# Nanobody variants against a Chloroflexota antibiotic biosynthesis monooxygenase

A site that interleaves nonpolar side chains with acidic and basic ones poses a double problem: a binder must cover the hydrophobic patches without stranding the neighboring charges away from water. The antibiotic biosynthesis monooxygenase from Chloroflexota presented such a surface, formed mainly by helices and loops, to a 126-residue nanobody (VHH).

Target sequence: MYIVVVHSHIQPEHVERFREVTVENAEASRREAGCVRFDVIQQADDPTRFTFIEMFKSKEDGARHLETSHFTKWLEEAVPLMTEPRTRVIYQDVSLT

Starting nanobody: QVQLVETGGGLVQPGGSLRLSCTASGFTFGPDYMRWVRQAPGKGLEWLSGIWWDDSGGTYADSVKGRFTISRDNAKNTLYLQMNSLQPDDTAVYFCAALAEVVDPSSGRLVAMDYWGQGTQVTVSS

Co-folded model of the target and the binder:
């Protein structure tokens, strides 16, 4: 299992646009054969902060995700809305449902 | 100016080895993901191997797993591909590619860009 947790900080005036483009990417990502989970959550007390919980069957499936057209489109549309480069941290499962 | 430059290609006999290098320069933020992609004569692009900036290990296509090894040297901003047990089917132009975020100087905003080198020819000839 390959688990990536992504944190993004979004310019306040672009939060709604970011939500729209990110939902589109998340829905397409869940249709990838190697994608087990692709959750998008927004910080409850700070709407400018988003976390993605991405889970792929393998590292290779994670690499394949980066080659998809929906991910490329997301980068083009979402990165300019960020205040800084997003962070990515790799996790190991300890207990998953 | 962002630049990726591949070196190390050439002519090799079947069963031989080559090591490709890709030197990256001009990035404000280090590339998040770097990869090797090849294009055989008359074929499309084939992803071979990739490595994240903060990962210690690489990922590989089934066609090269066990024969090719990706690595990086952050001090030299250089990506490597060690290619062993080369066969005629490995003949291709090999490209280094990097997915990175840069600040657009005209707008001051972040832009995600996919950067490619010019490629290096590898020929495996009996």

All structures and effects on binding were computational predictions, not measurements. Each step altered the best design so far, called the parent. Residues are numbered sequentially along each chain, without an antibody numbering scheme.

## CDR3 and the helix-to-loop junction

Step 1 tested L110I, and of the two designs, the parent was the better predicted binder. Binder Leu110 had rested against target Val79, Glu84 and Pro85, whereas the variant could not be placed reliably on the target. Isoleucine is as large and as nonpolar as leucine but branches nearer the backbone, which suggested that shape mattered here.

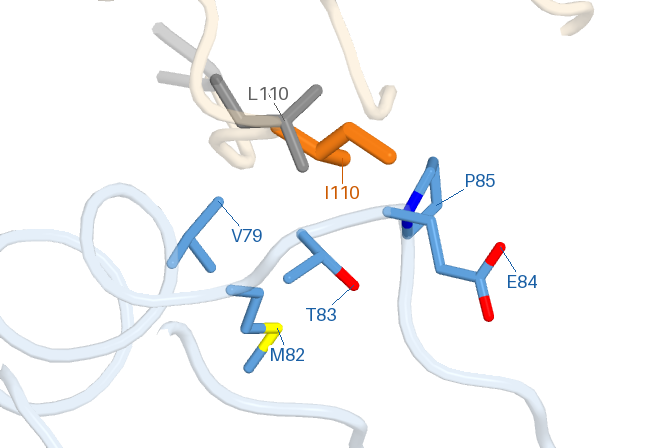
L110I, with the variant laid onto the parent's pose, showing the old side chain in gray, the new one in orange and target Val79, Met82, Thr83, Glu84 and Pro85 in blue. Each close-up shows one of several predicted models, with close polar atoms joined by dashes; the text counts only contacts that most of the models share.

In step 2, L99F pushed predicted binding downward. Binder Leu99 had lain against Phe71 and Leu75 on a target helix, and with phenylalanine the modelled complex became uncertain. A rigid aromatic ring may have been too bulky for this patch, despite its suitable hydrophobicity.

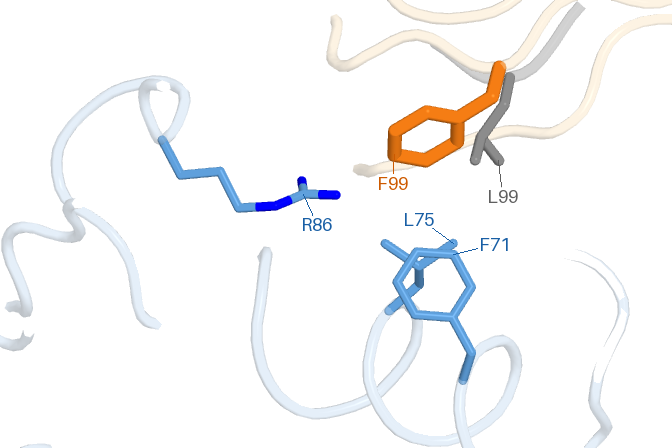
L99F beside target Phe71, Leu75 and Arg86.

For E101M, in step 3, the computed binding outlook was likely negative. Binder Glu101 had touched target Val79 and Pro85 and formed a salt bridge with Arg86. Methionine offers a flexible chain but no charge, and no dependable binding arrangement emerged. The salt bridge may have been lost without anything to compensate for it.

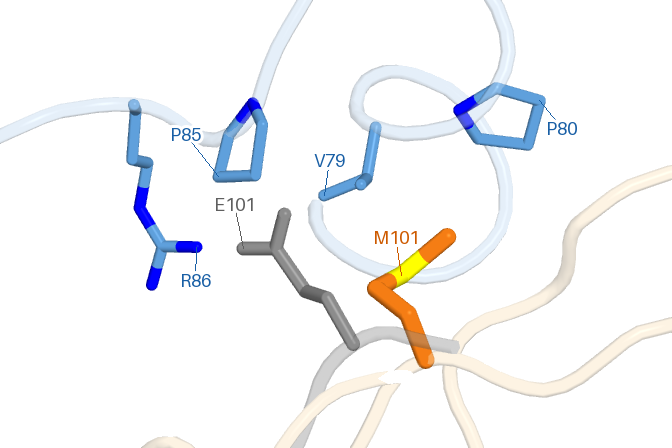
E101M with target Val79, Pro80, Pro85 and Arg86.

Under L110F, in step 4, the predicted affinity moved downward. The fit of binder Leu110 against target Val79, Glu84 and Pro85 again gave way to an ill-defined complex. Since both an isomer and a larger aromatic residue fared worse, hydrophobicity alone appeared insufficient at this position.

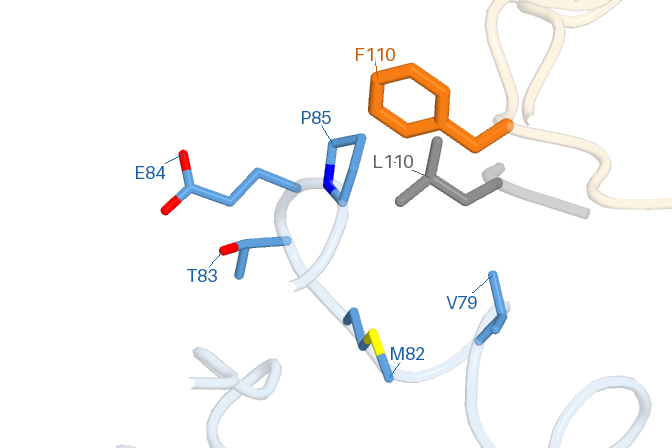
L110F, with the variant laid onto the parent's pose, near target Val79, Glu84 and Pro85.

As a variant of the parent, E101L (step 5) was predicted to be about equally effective. The nanobody shifted, and its Leu101 lay against target Leu75, Glu76 and Val79, giving up the glutamate's contacts with Pro85 and Arg86. Binder Asp32 took over the salt bridge to Arg86, binder Trp47 replaced Thr59 against target Lys59 and Glu60, and binder Phe29 left target Pro85. This rearrangement may explain why leucine was tolerated where methionine was not. The starting design remained the parent.

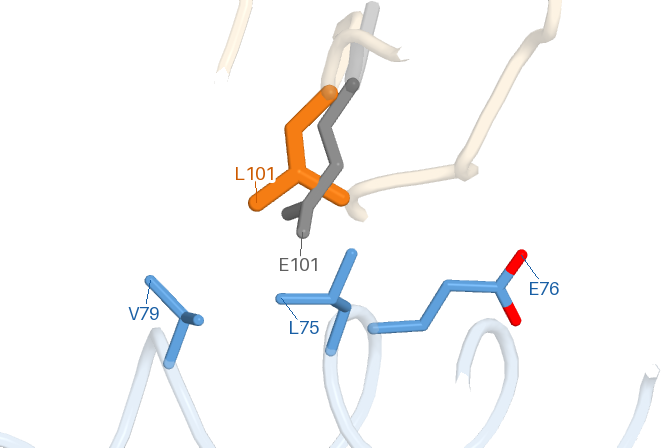
E101L, with the parent laid onto the new pose, beside target Leu75, Glu76 and Val79.

## The target loop around Pro85

Step 6 introduced F29H in CDR1, and neither parent nor variant was the clearly better predicted binder. Binder Phe29 had leaned on target Pro85, while histidine found no lasting partner. Elsewhere, binder Tyr60 gained a backbone hydrogen bond to target Glu60. Either the ring contributed little or the new bond offset its loss. The change was not kept.

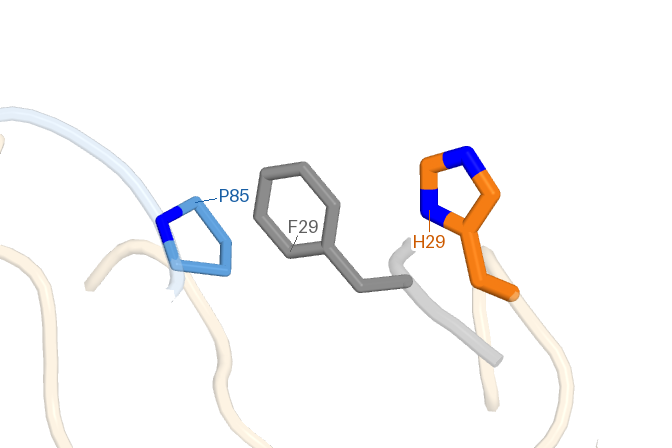
F29H near target Pro85.

In step 7, E101D pushed predicted binding upward. Binder Asp101 retained the glutamate's salt bridge to target Arg86 and its contact with Pro85, though in this model it no longer reached Val79. Binder Ser56 gained a backbone hydrogen bond to target Lys59, and binder Leu110 now met target Met82. Aspartate holds the same charge on a chain shorter by one methylene, which may have let the surfaces settle together more closely. This variant became the parent.

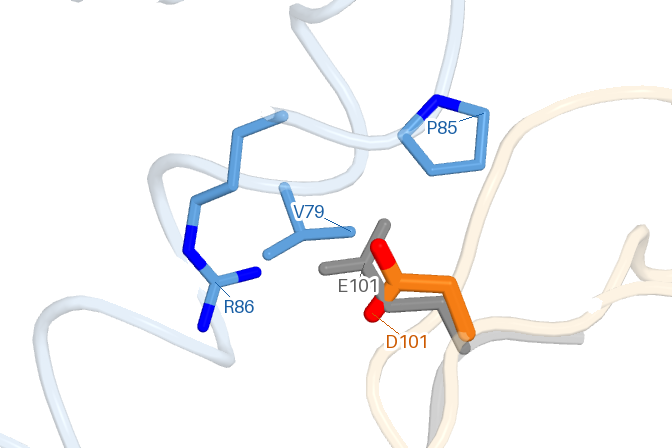
E101D with target Val79, Pro85 and Arg86.

For V103R, in step 8, the computed outlook was likely positive. Val103 in the binder's CDR3 had made no persistent contact, but arginine formed a hydrogen bond to the backbone of target Thr83. A salt bridge also appeared between binder Asp55 and target Lys59. Arginine has both the reach and the donor groups that valine lacks, which plausibly suited an exposed loop backbone. The change was carried forward.

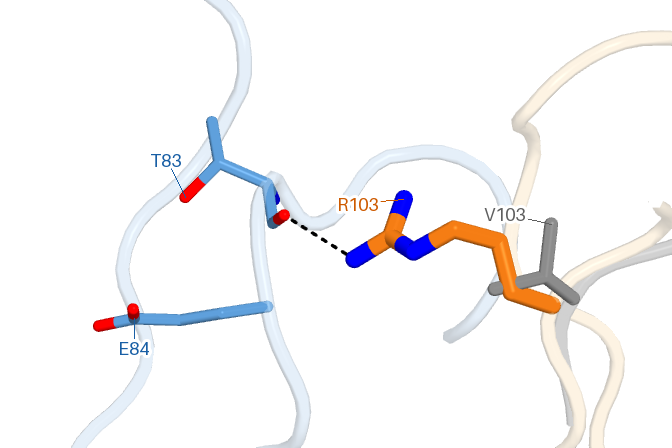
V103R beside target Thr83 and Glu84.

## CDR2 and target Lys59

Under G57D, in step 9, the modelled affinity rose. Binder Gly57 had only grazed target Lys59, whereas Asp57 engaged it through a backbone hydrogen bond. Aspartate may have steadied the loop by replacing a flexible glycine, and its charge would suit a nearby lysine, although it formed no salt bridge in the model. G57D joined E101D and V103R in the parent.

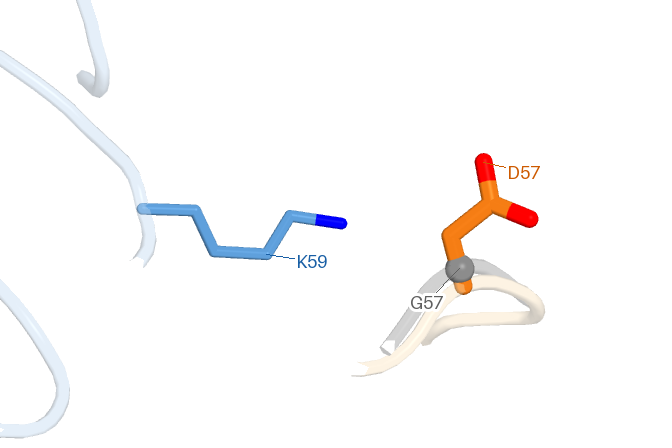
G57D next to target Lys59.

## CDR1 and the flanks of CDR3

The D32A variant of step 10 was expected to bind about as well as its parent. Binder Asp32 had been in marginal contact with target Arg86, and alanine had no stable partner. Binder Leu99 regained a contact with target Leu75 that had lapsed in the parent, while binder Phe29 lost target Pro85. With binder Asp101 available to pair with Arg86, the acid at position 32 was probably dispensable. The parent was retained.

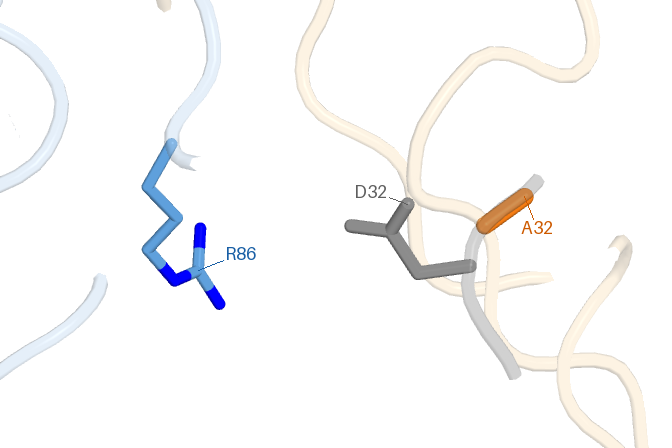
D32A near target Arg86.

Step 11 compared Y33I with the parent, and the prediction favored the parent. Like tyrosine, isoleucine at this CDR1 position sat against target Leu66, and binder Leu99 again picked up target Leu75. These contacts did not explain the decline, though a compact, branched side chain may cover the helix less well than a broad ring.

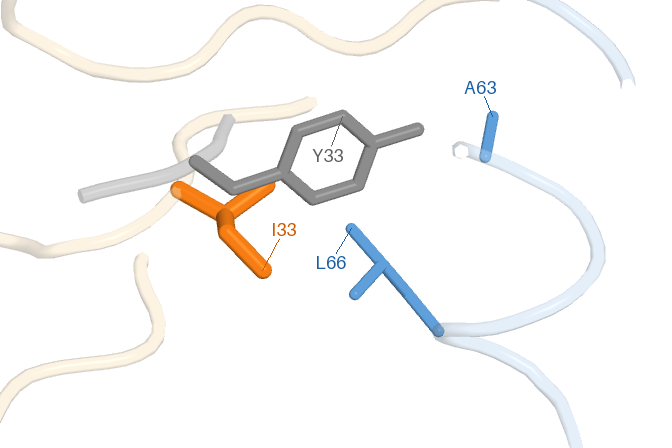
Y33I with target Ala63 and Leu66.

In step 12, A100V drove predicted binding down. Neither residue held a consistent contact with the target, so the cause was not evident at the interface. Position 100 lies between binder Leu99 and Asp101, and extra bulk there may have disturbed how CDR3 presented them.

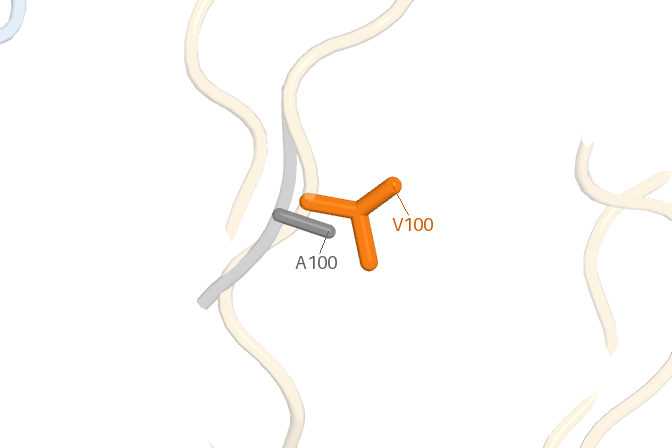
A100V, with no target residue close enough to be drawn.

For Y33M, in step 13, the modelled outlook was likely negative. Methionine preserved the tyrosine's contact with target Leu66, and binder Leu99 once more gained target Leu75. A flexible, unbranched chain thus also fell short, suggesting that the loss of tyrosine's ring or hydroxyl mattered more than the branching of its replacement. The parent was still the design from step 9.

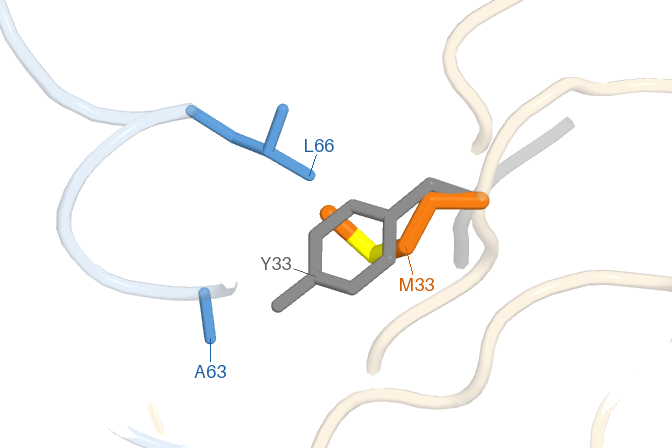
Y33M with target Ala63 and Leu66.

Under P31K+R109N, in step 14, the predicted affinity moved upward. Binder position 31 stayed out of steady contact as either proline or lysine. Binder Arg109, which in the starting design had hydrogen-bonded to target His14 and the backbone of Pro80, by now only brushed Pro80 and Leu81. Asparagine instead formed a hydrogen bond with target Gln11, a natural pairing because amides can both donate and accept.

The binder's framework also gained contacts, with Trp47 against target Glu67 and Asp62 in a salt bridge with target Arg64, and binder Leu99 recovered target Leu75. In exchange, binder Phe29 left target Pro85, and binder Asp54 lost a salt bridge to target Arg88. Neither change was tested alone, so the gain could not be assigned to one of them. Both passed into the new parent.

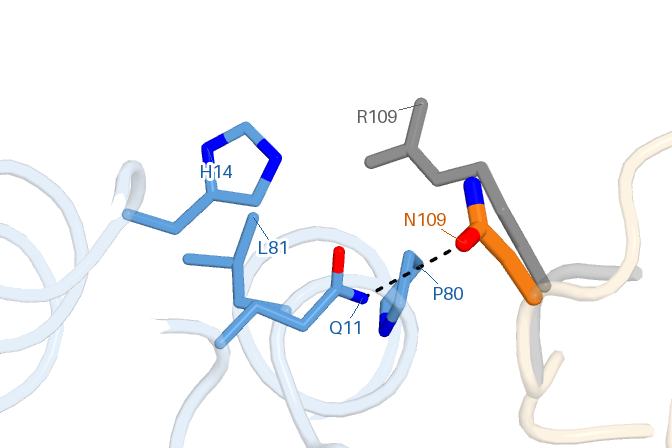
R109N among target Gln11, His14, Pro80 and Leu81.

As a variant of this parent, Y33M (step 15) was a weaker predicted binder. The contact with target Leu66 persisted, and binder Trp53 came against target Arg88, but the salt bridge from binder Asp62 to target Arg64 disappeared. That loss may have contributed. However, methionine had also fared worse in a parent lacking the bridge, which pointed to a preference for tyrosine itself.

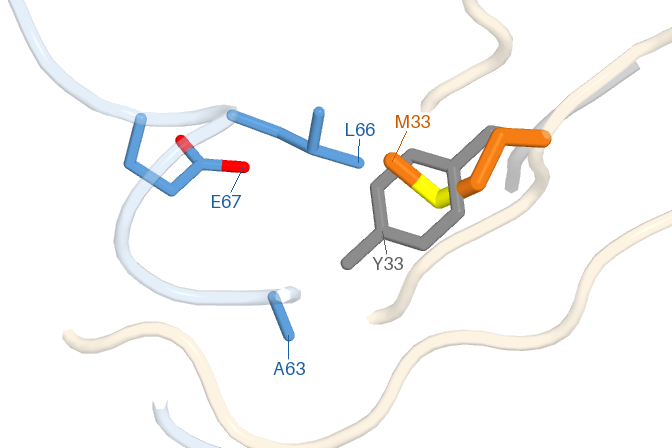
Y33M beside target Ala63, Leu66 and Glu67.

Step 16 tested Y33I+A112W, and of the two designs, the parent was by far the better predicted binder. Binder Tyr33 had covered target Leu66, and binder Ala112 had fitted against target Leu75 and Val79, but the variant had no reliable placement. Tryptophan may have overfilled a space suited to a methyl group. Y33I had already been unfavorable in an earlier parent and A112W was not tested alone, so their shares of the large decline remained uncertain.

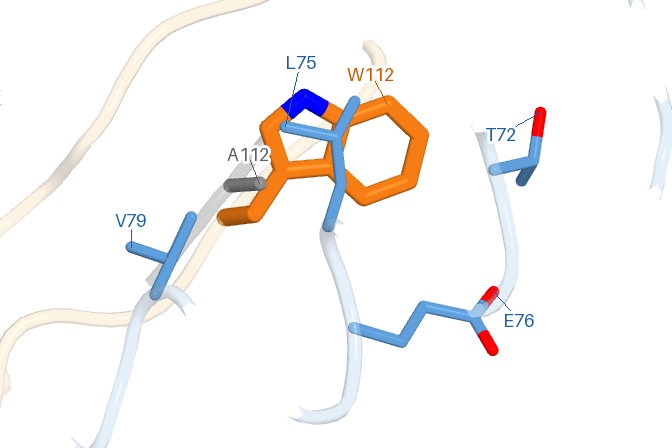
A112W with target Thr72, Leu75, Glu76 and Val79.

## The interface as a whole

The best design was that of step 14, which carried P31K+G57D+E101D+V103R+R109N. It was predicted to bind far better than the starting nanobody, and its interface was modelled with confidence.

Final nanobody: QVQLVETGGGLVQPGGSLRLSCTASGFTFGKDYMRWVRQAPGKGLEWLSGIWWDDSDGTYADSVKGRFTISRDNAKNTLYLQMNSLQPDDTAVYFCAALADVRDPSSGNLVAMDYWGQGTQVTVSS

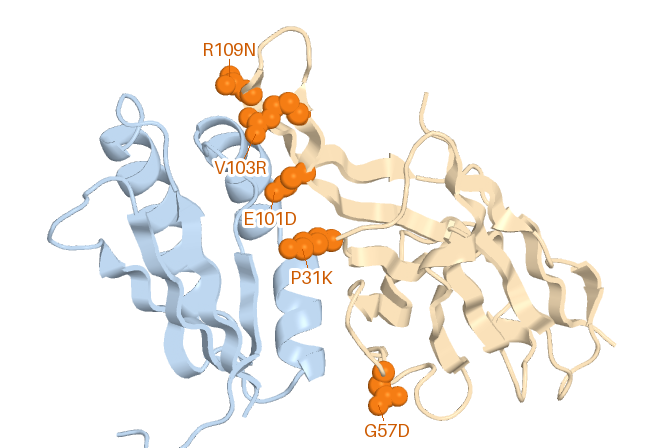
The final complex, with the target in pale blue, the binder in pale orange and the side chains that differ from the start as orange spheres.

Against the target's nonpolar patch of Leu75, Val79 and Pro85, the predictions favored a closely fitted CDR3, with leucines at binder positions 99 and 110 and the small Ala112 retained. Over target Leu66 they preferred tyrosine at binder position 33, accompanied by Trp52, which was never varied.

Around these patches, they favored polar groups of suitable reach: a short acid at binder position 101 for target Arg86, arginine at 103 for the backbone of target Thr83, and aspartate at 57 beside target Lys59. Binder Asn109, facing target Gln11, was favored in combination with binder Lys31. Binder Arg35, Asp55, Asp62 and Lys65 formed salt bridges with target Glu67, Lys59, Arg64 and Glu60, respectively, although their importance was not tested.

The changes tried at binder positions 29 and 32 made little difference. The predictions disfavored phenylalanine at 99 or 110, beta-branched residues at 100 or 110, methionine at 101, and isoleucine or methionine at 33, most of all when Ile33 was combined with tryptophan at 112.